# Designing a nanobody against Shewanella FliT

The target is FliT, the flagellar biosynthesis chaperone for FliD, from Shewanella.

Target sequence: MSELDSINQLIINLFSEIESIPAENEKSDNLVSNLHELFQKRQLFIEKIINNELSVDEKALREQIDLTNQFSNRAQAISQNRKDLLSIGKSNKRKIQVYKTIDSDR

Starting nanobody, numbered sequentially: EVQLVESGGGLVQPGGSLRLSCAASGRLFFAYSMAWFRQAPGQEREFVAGINWNGGNTLYADSVRGRFTNSRDNSKNTLYLQMNSLRAEDTAVYYCAAVAVLFFGEIPDPSNFNYWGQGTLVTVSS

The predicted pose of the binder on its target:
Amino acid sequence: MSELDSINQLIINLFSEIESIPAENEKSDNLVSNLHELFQKRQLFIEKIINNELSVDEKALREQIDLTNQFSNRAQAISQNRKDLLSIGKSNKRKIQVYKTIDSDR
Amino acid sequence: EVQLVESGGGLVQPGGSLRLSCAASGRLFFAYSMAWFRQAPGQEREFVAGINWNGGNTLYADSVRGRFTNSRDNSKNTLYLQMNSLRAEDTAVYYCAAVAVLFFGEIPDPSNFNYWGQGTLVTVSS
């Protein structure tokens, strides 16, 4: 079983979980952090393949590149949705969070 | 593993244009996301422009948006930076950088890139 296939499935599941909850949910930040960690792990595995530690034909690699593009578009949509929520309906929550950050620096 | 060689730097007057090229050698160029960074004397390396492996998504630093165009030609294993309306503050050594299959959702850090060229100097002076 390919470790890369397992990582891809975890990323897909995590995308679905993030998309199923409101962006202001406290768990959303943790899920996004986990997503970044999985992207980093995936990156290292792909680099092993390219540096010829694992044999992968060019067609299989192009499929991974296409999947990376799909993941990137999906991640971009999540990032934009979180910004939109903060700018439209959650400005009071945003002000409180920014205020806390400023106080911790002092 | 990929080797990168920049070219096209030089001296140009303010308002002028230059086109930088980054020739890549090695296998699987189509699998690399590419970026241009620059470094002025006494400053840290700063992101200029990024382009993913398929050429479809580009990302620009605010300081160059609208003036610089990043593009790639996978059939020639070459990354390009067209620089227009150059200013004195664009004076720097320009570096090409590559990383396998990394998507650009935010401005990338230099530590995200595994392969670097040696740089080409761009001087904008009257």

All structures and outcomes here are a model's predictions, plausible but untested by experiment.

## Round 1

Predicted binding verdict, Phe30→Asn, Ala31→Thr and Phe103→Tyr in the binder: worsened. The substitutions add polarity to the CDR1 and CDR3 loops. Neither design docks reliably, so contacts cannot explain the decline. The starting design remains the parent, our best so far.

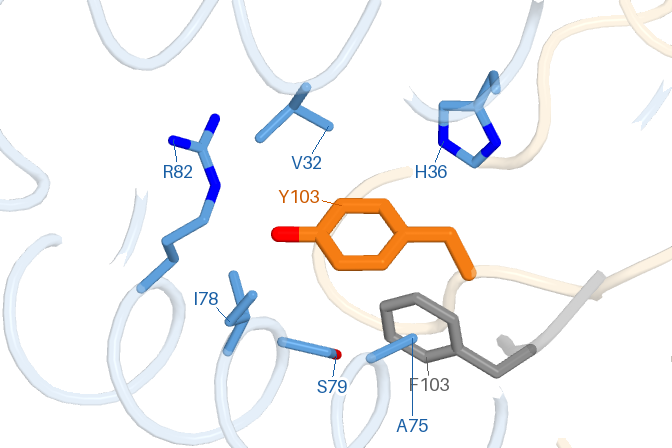
Phe103→Tyr near target His36, Ala75 and Ser79, old binder overlaid on the new pose, with the old side chain gray, the new orange and target residues blue. Here and below, any dashes link polar atoms that lie close in one sampled model; the description keeps to bonds found in a majority of the models.

## Round 2

The Asn57→Arg, Phe103→Ile variant's predicted binding far outperforms the parent's. A defined pose emerges. In CDR2, Arg57 hydrogen-bonds to target Asn73, while Ile103 nestles against target Phe39, Thr68, Phe71 and Ser72. A compact, branched hydrocarbon plausibly suits this partly aromatic patch, though either substitution could drive the gain. Both carry forward.

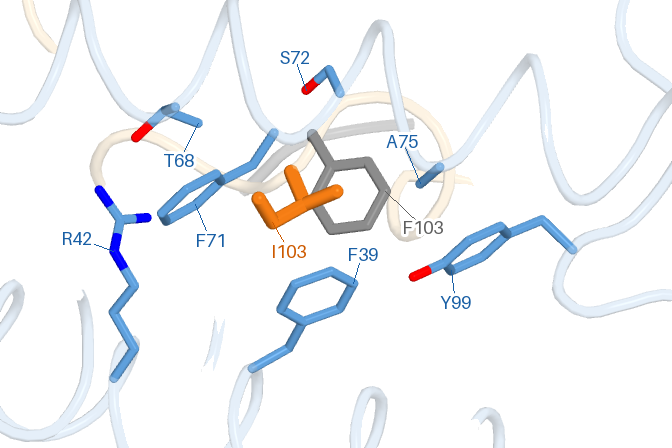
Phe103→Ile with target Phe39, Thr68, Phe71 and Ser72.

## Round 3

Mutant: Phe30→Arg, Tyr32→Asn; predicted classification: strongly affinity-reducing. In the parent, Phe30 lies against target Glu58, Leu61, Arg62 and Ile65, and Tyr32 against target Ile50. The variant has no dependable pose, perhaps because polar replacements cover these largely nonpolar surfaces poorly. The parent stays.

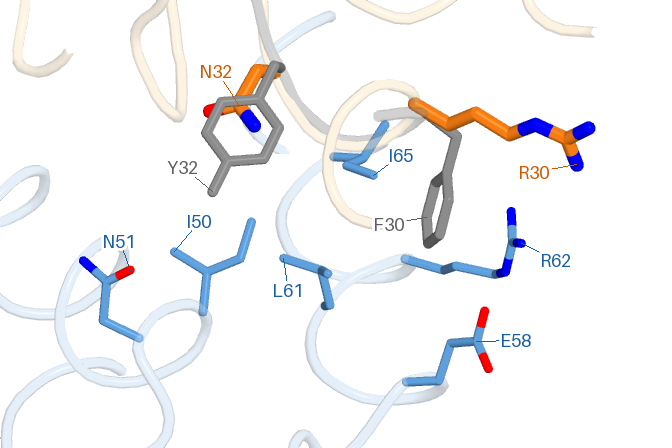
Phe30→Arg and Tyr32→Asn overlaid on the earlier pose, near target Ile50, Leu61, Arg62 and Ile65.

## Round 4

If Thr58→Ile, Ala100→Val and Tyr115→Phe are made, binding is predicted to be much poorer. The pose becomes uncertain. Previously, binder Thr58 made a backbone hydrogen bond to target Ser104; Ala100 made such bonds to target Gln43 and Glu47 and touched Ile50; and Tyr115 hydrogen-bonded to target Asn51. Phenylalanine lacks tyrosine's hydroxyl, but the three effects cannot be separated. None is kept.

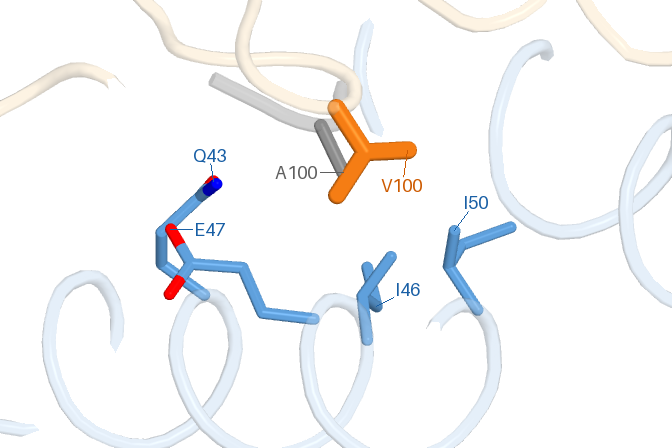
Ala100→Val with target Gln43, Ile46, Glu47 and Ile50.

## Round 5

Predicted binding verdict, Leu28→Tyr and Trp53→Tyr in the binder: steady. Position 28 in CDR1 keeps target Ile50 and trades Val56 for Leu61. Position 53 in CDR2 keeps target Ile65 and Asn69 and adds a hydrogen bond to Asp66. However, the pose shifts, and binder Ala100 and Asn114 lose hydrogen bonds to target Glu47. Gains and losses may cancel, and the parent stays.

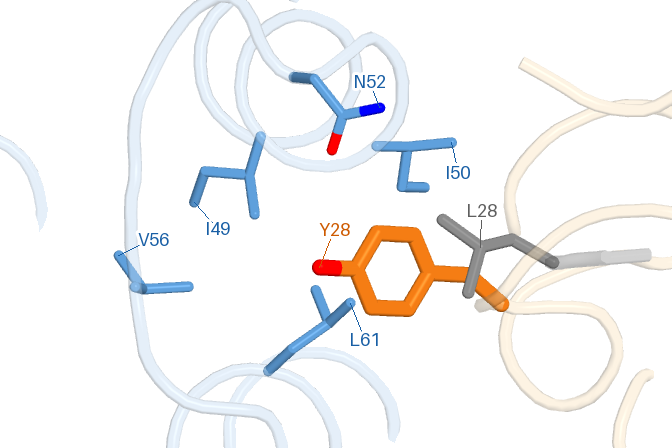
Leu28→Tyr with target Ile50, Val56 and Leu61.

## Round 6

The Thr58→Gln, Ile103→Phe variant's predicted binding underperforms the parent's. The binder shifts, and position 58 loses its bond to target Ser104. Of isoleucine's four target partners, Phe103 retains only Ser72, suggesting that a rigid ring fits this patch less well. We keep the parent.

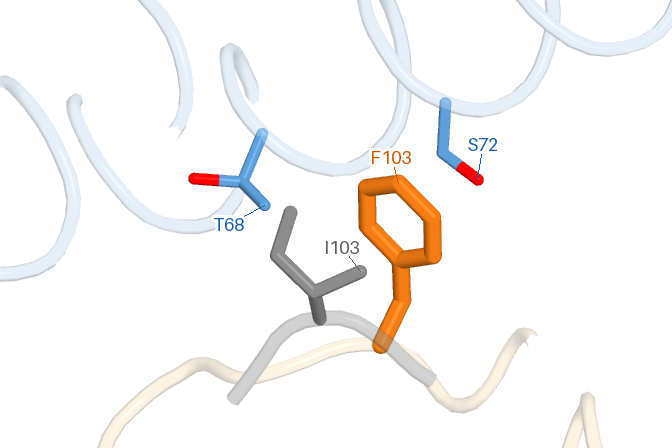
Ile103→Phe near target Thr68 and Ser72, old binder overlaid on the new pose.

## Round 7

Mutant: Tyr32→Leu, Gly56→Tyr, Glu106→Val; predicted classification: strongly affinity-reducing. No reliable pose remains. In the parent, Tyr32 touches target Ile50, Gly56 has no lasting contact, and Glu106 in CDR3 hydrogen-bonds to target His36 and rests on Phe39. Valine's side chain cannot form that bond, and bulk at 56 might distort CDR2. All three are dropped.

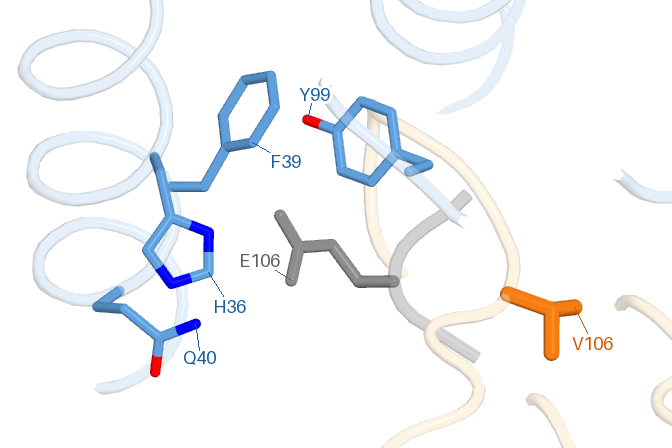
Glu106→Val overlaid on the earlier pose, near target His36, Phe39 and Gln40.

## Round 8

If Gly56→Glu, Ile103→Tyr and Pro108→Phe are made, binding is likely to be poorer. Tyr103 keeps target Phe39 and Ser72 but loses Thr68 and Phe71, again suggesting that a ring fits less snugly. Binder position 108 also loses contact with target Ile102, while 56 stays unengaged. The parent stands.

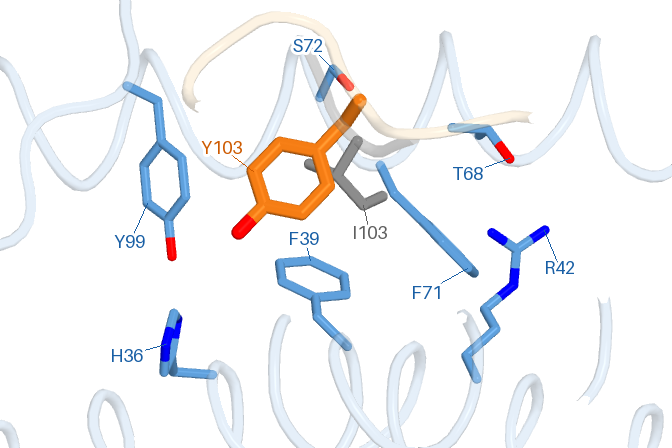
Ile103→Tyr with target Phe39, Thr68, Phe71 and Ser72.

## Round 9

Predicted binding verdict, Leu28→Tyr, Ala100→Ile and Leu102→Lys in the binder: improved. Tyr28 again meets target Ile50 and Leu61. Ile100 loses alanine's backbone hydrogen bonds but offers more hydrocarbon to target Glu47 and Ile50. Lys102, like leucine, leans on target Gln43.

The pose shifts: binder Arg27 gains a hydrogen bond to target Asn52, while Asn114 and Tyr115 lose theirs. Better nonpolar packing may outweigh these losses, though no substitution is isolated. This variant becomes the parent.

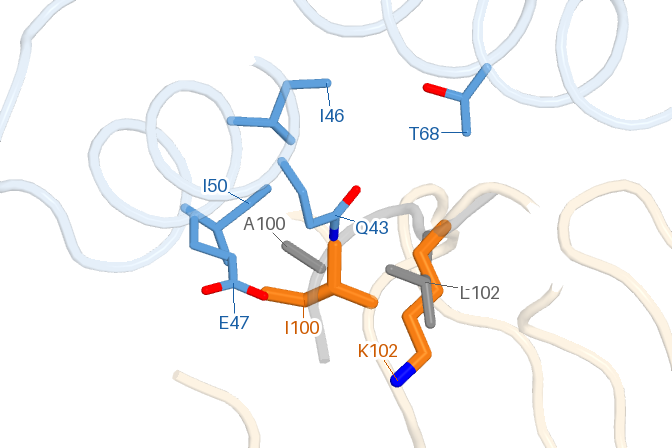
Ala100→Ile and Leu102→Lys with target Gln43, Glu47 and Ile50.

## Round 10

The Tyr28→His, Phe30→Lys, Tyr115→Arg variant's predicted binding underperforms the parent's. In a shifted pose, His28 keeps target Leu61 and hydrogen-bonds to Glu58 but gives up Ile50. Lys30 only grazes target Ile65, where phenylalanine made broad contact. Position 115 brushes target Asn51 either way. Lost CDR1 packing is a likely cause, and the parent stays.

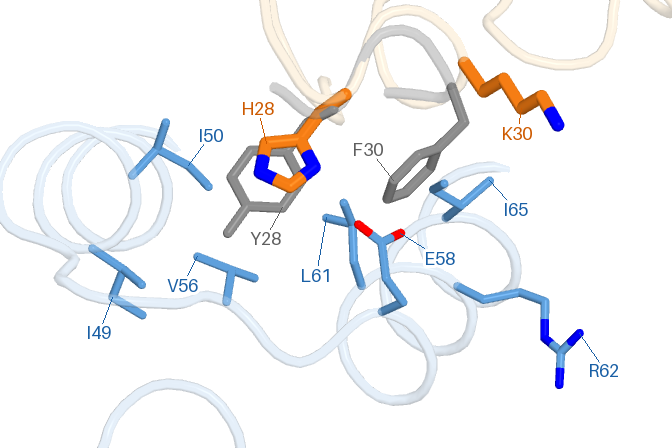
Tyr28→His and Phe30→Lys with target Ile50, Glu58, Leu61 and Ile65.

## Round 11

Mutant: Ala31→Trp, Arg57→Asn, Ile103→His; predicted classification: strongly affinity-reducing. The binder no longer settles into a clear pose. Ala31 had touched target Ile50 and Ile65, where tryptophan may be too large. Histidine brings a polar ring where Ile103 met target Phe39, Phe71 and Ser72. Arg57 has no persistent contact in this parent, so its role is unclear. Nothing carries forward.

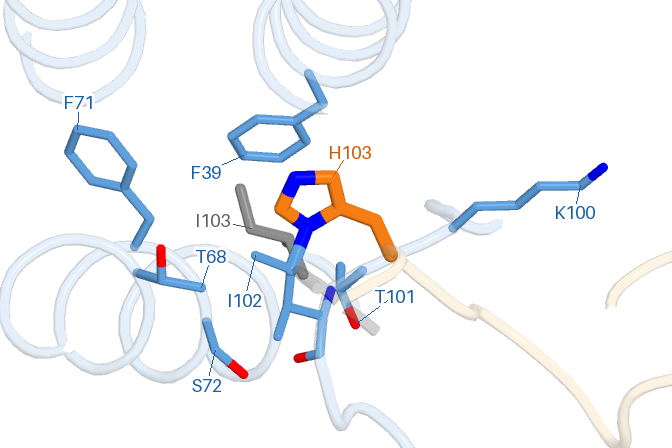
Ile103→His with target Phe39, Thr68, Phe71 and Ser72.

## Round 12

If Phe30→Glu, Ile100→Phe and Phe104→Tyr are made, binding is expected to be poorer. Glu30 trades broad packing for a salt bridge to target Arg62. Phe100 keeps target Ile50 and exchanges Glu47 for Ile46 and Ile65. Tyr104 in CDR3 keeps target Ala75 and gains a backbone hydrogen bond to Ser72, but leaves His36, Phe39 and Gln76. The new contacts apparently cannot repay the lost ones, so the parent stays.

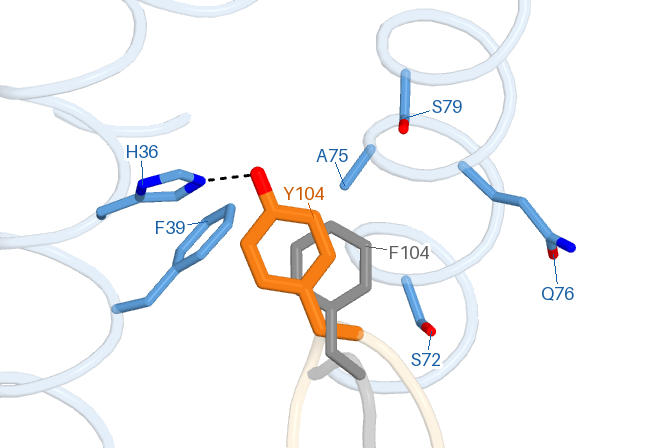
Phe104→Tyr with target His36, Phe39, Ser72, Ala75 and Gln76.

## Round 13

Predicted binding verdict, Arg27→Glu, Phe30→Asp and Phe104→Ile in the binder: worsened. Glu27 loses the hydrogen bond to target Asn52. Ile104 keeps only Phe39 of phenylalanine's target partners and adds Tyr99. Asp30 pairs with target Arg62, but an acid again leaves Leu61 and Ile65 without the ring's cover, a plausible cost. We retain the parent.

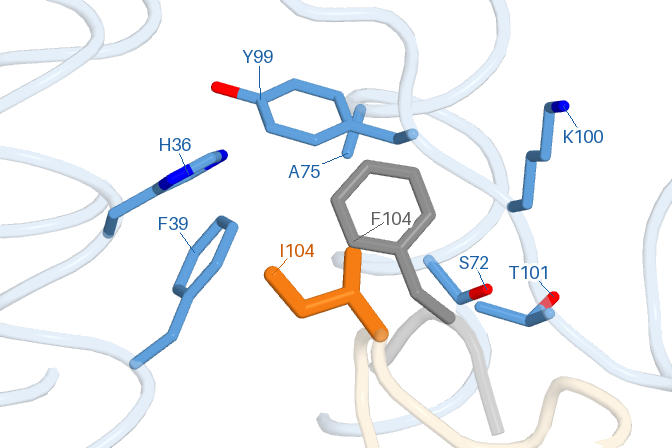
Phe104→Ile with target His36, Phe39, Ala75 and Tyr99.

## Round 14

The Arg27→Leu, Tyr28→Asp variant's predicted binding falls far short of the parent's. Its placement becomes uncertain. Leucine cannot reproduce arginine's hydrogen bond to target Asn52, and aspartate puts a charge where tyrosine covered target Ile50 and Leu61. Either mismatch could unseat CDR1. Both are discarded.

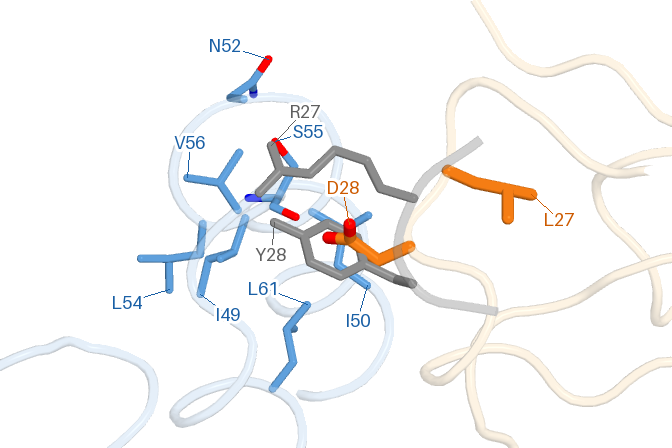
Arg27→Leu and Tyr28→Asp with target Ile50, Asn52 and Leu61.

## Round 15

Mutant: Trp53→Tyr, Val99→Glu; predicted classification: affinity-enhancing. Tyr53 keeps tryptophan's packing on target Ile65 and Asp66, adds Asn69 and hydrogen-bonds to Asp66. A ring bearing a hydroxyl suits this mixed surface. Binder Tyr32 loses target Ile50.

Binder position 99 in CDR3 has no lasting contact before or after. Contacts thus point to Tyr53, but it brought no net gain alongside Leu28→Tyr in round 5, and Glu99 may act indirectly. Both enter the new parent.

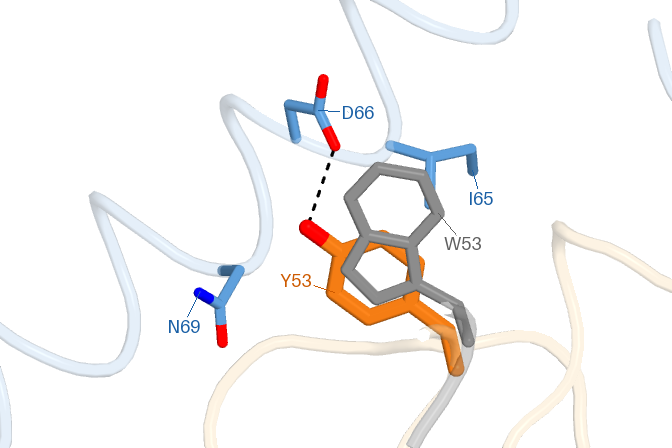
Trp53→Tyr with target Ile65, Asp66 and Asn69.

## Round 16

If Tyr28→Gly and Phe30→Tyr are made, binding is likely to be poorer. Tyr30 preserves all of phenylalanine's contacts, whereas Gly28 abandons target Ile50 and Leu61. Binder Arg27 gains hydrogen bonds to the target backbone at Ile49 and Val56. Losing the side chain at 28 is the likelier cause, and the parent stays.

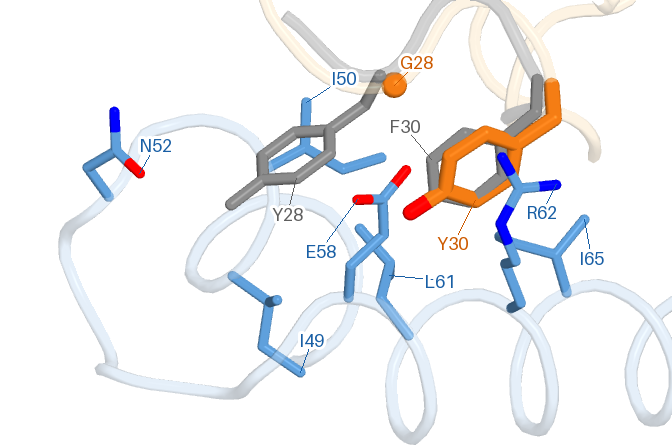
Tyr28→Gly and Phe30→Tyr with target Ile50, Leu61, Arg62 and Ile65.

## What the predictions favor

The best design comes from round 15. It is predicted to bind far better than the start, with moderate confidence in its interface.

Final sequence: EVQLVESGGGLVQPGGSLRLSCAASGRYFFAYSMAWFRQAPGQEREFVAGINYNGGRTLYADSVRGRFTNSRDNSKNTLYLQMNSLRAEDTAVYYCAAEIVKIFGEIPDPSNFNYWGQGTLVTVSS

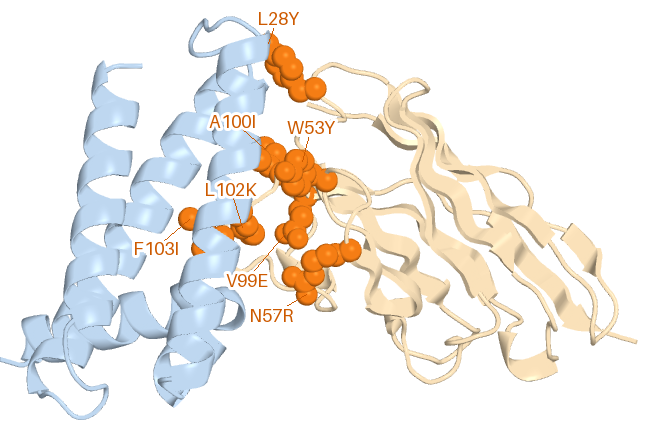
The final complex, with the target pale blue, the binder pale orange and side chains that differ from the start as orange spheres.

Because substitutions always come in groups, the preferences at single positions are inferences. The predictions chiefly favor nonpolar cover for the target's helices. Around target Ile50, Leu61 and Ile65, that means a sizeable side chain such as tyrosine at binder position 28, phenylalanine at 30, a small alanine at 31 and isoleucine at 100. Target Phe39 and Phe71 favor a branched isoleucine at 103. Beside it, binder Phe104 retains contact with target Ala75.

Polar contacts supplement this packing. Binder Arg27 hydrogen-bonds to target Asn52, and Tyr53 to target Asp66. Target Gln43 meets binder Lys102 and makes a backbone hydrogen bond with binder Val101, which also rests on target Ile65 and Thr68.

The predictions argue against glycine or aspartate at 28, rings at 103, great bulk at 31, and charge at 30, even when that charge forms a salt bridge.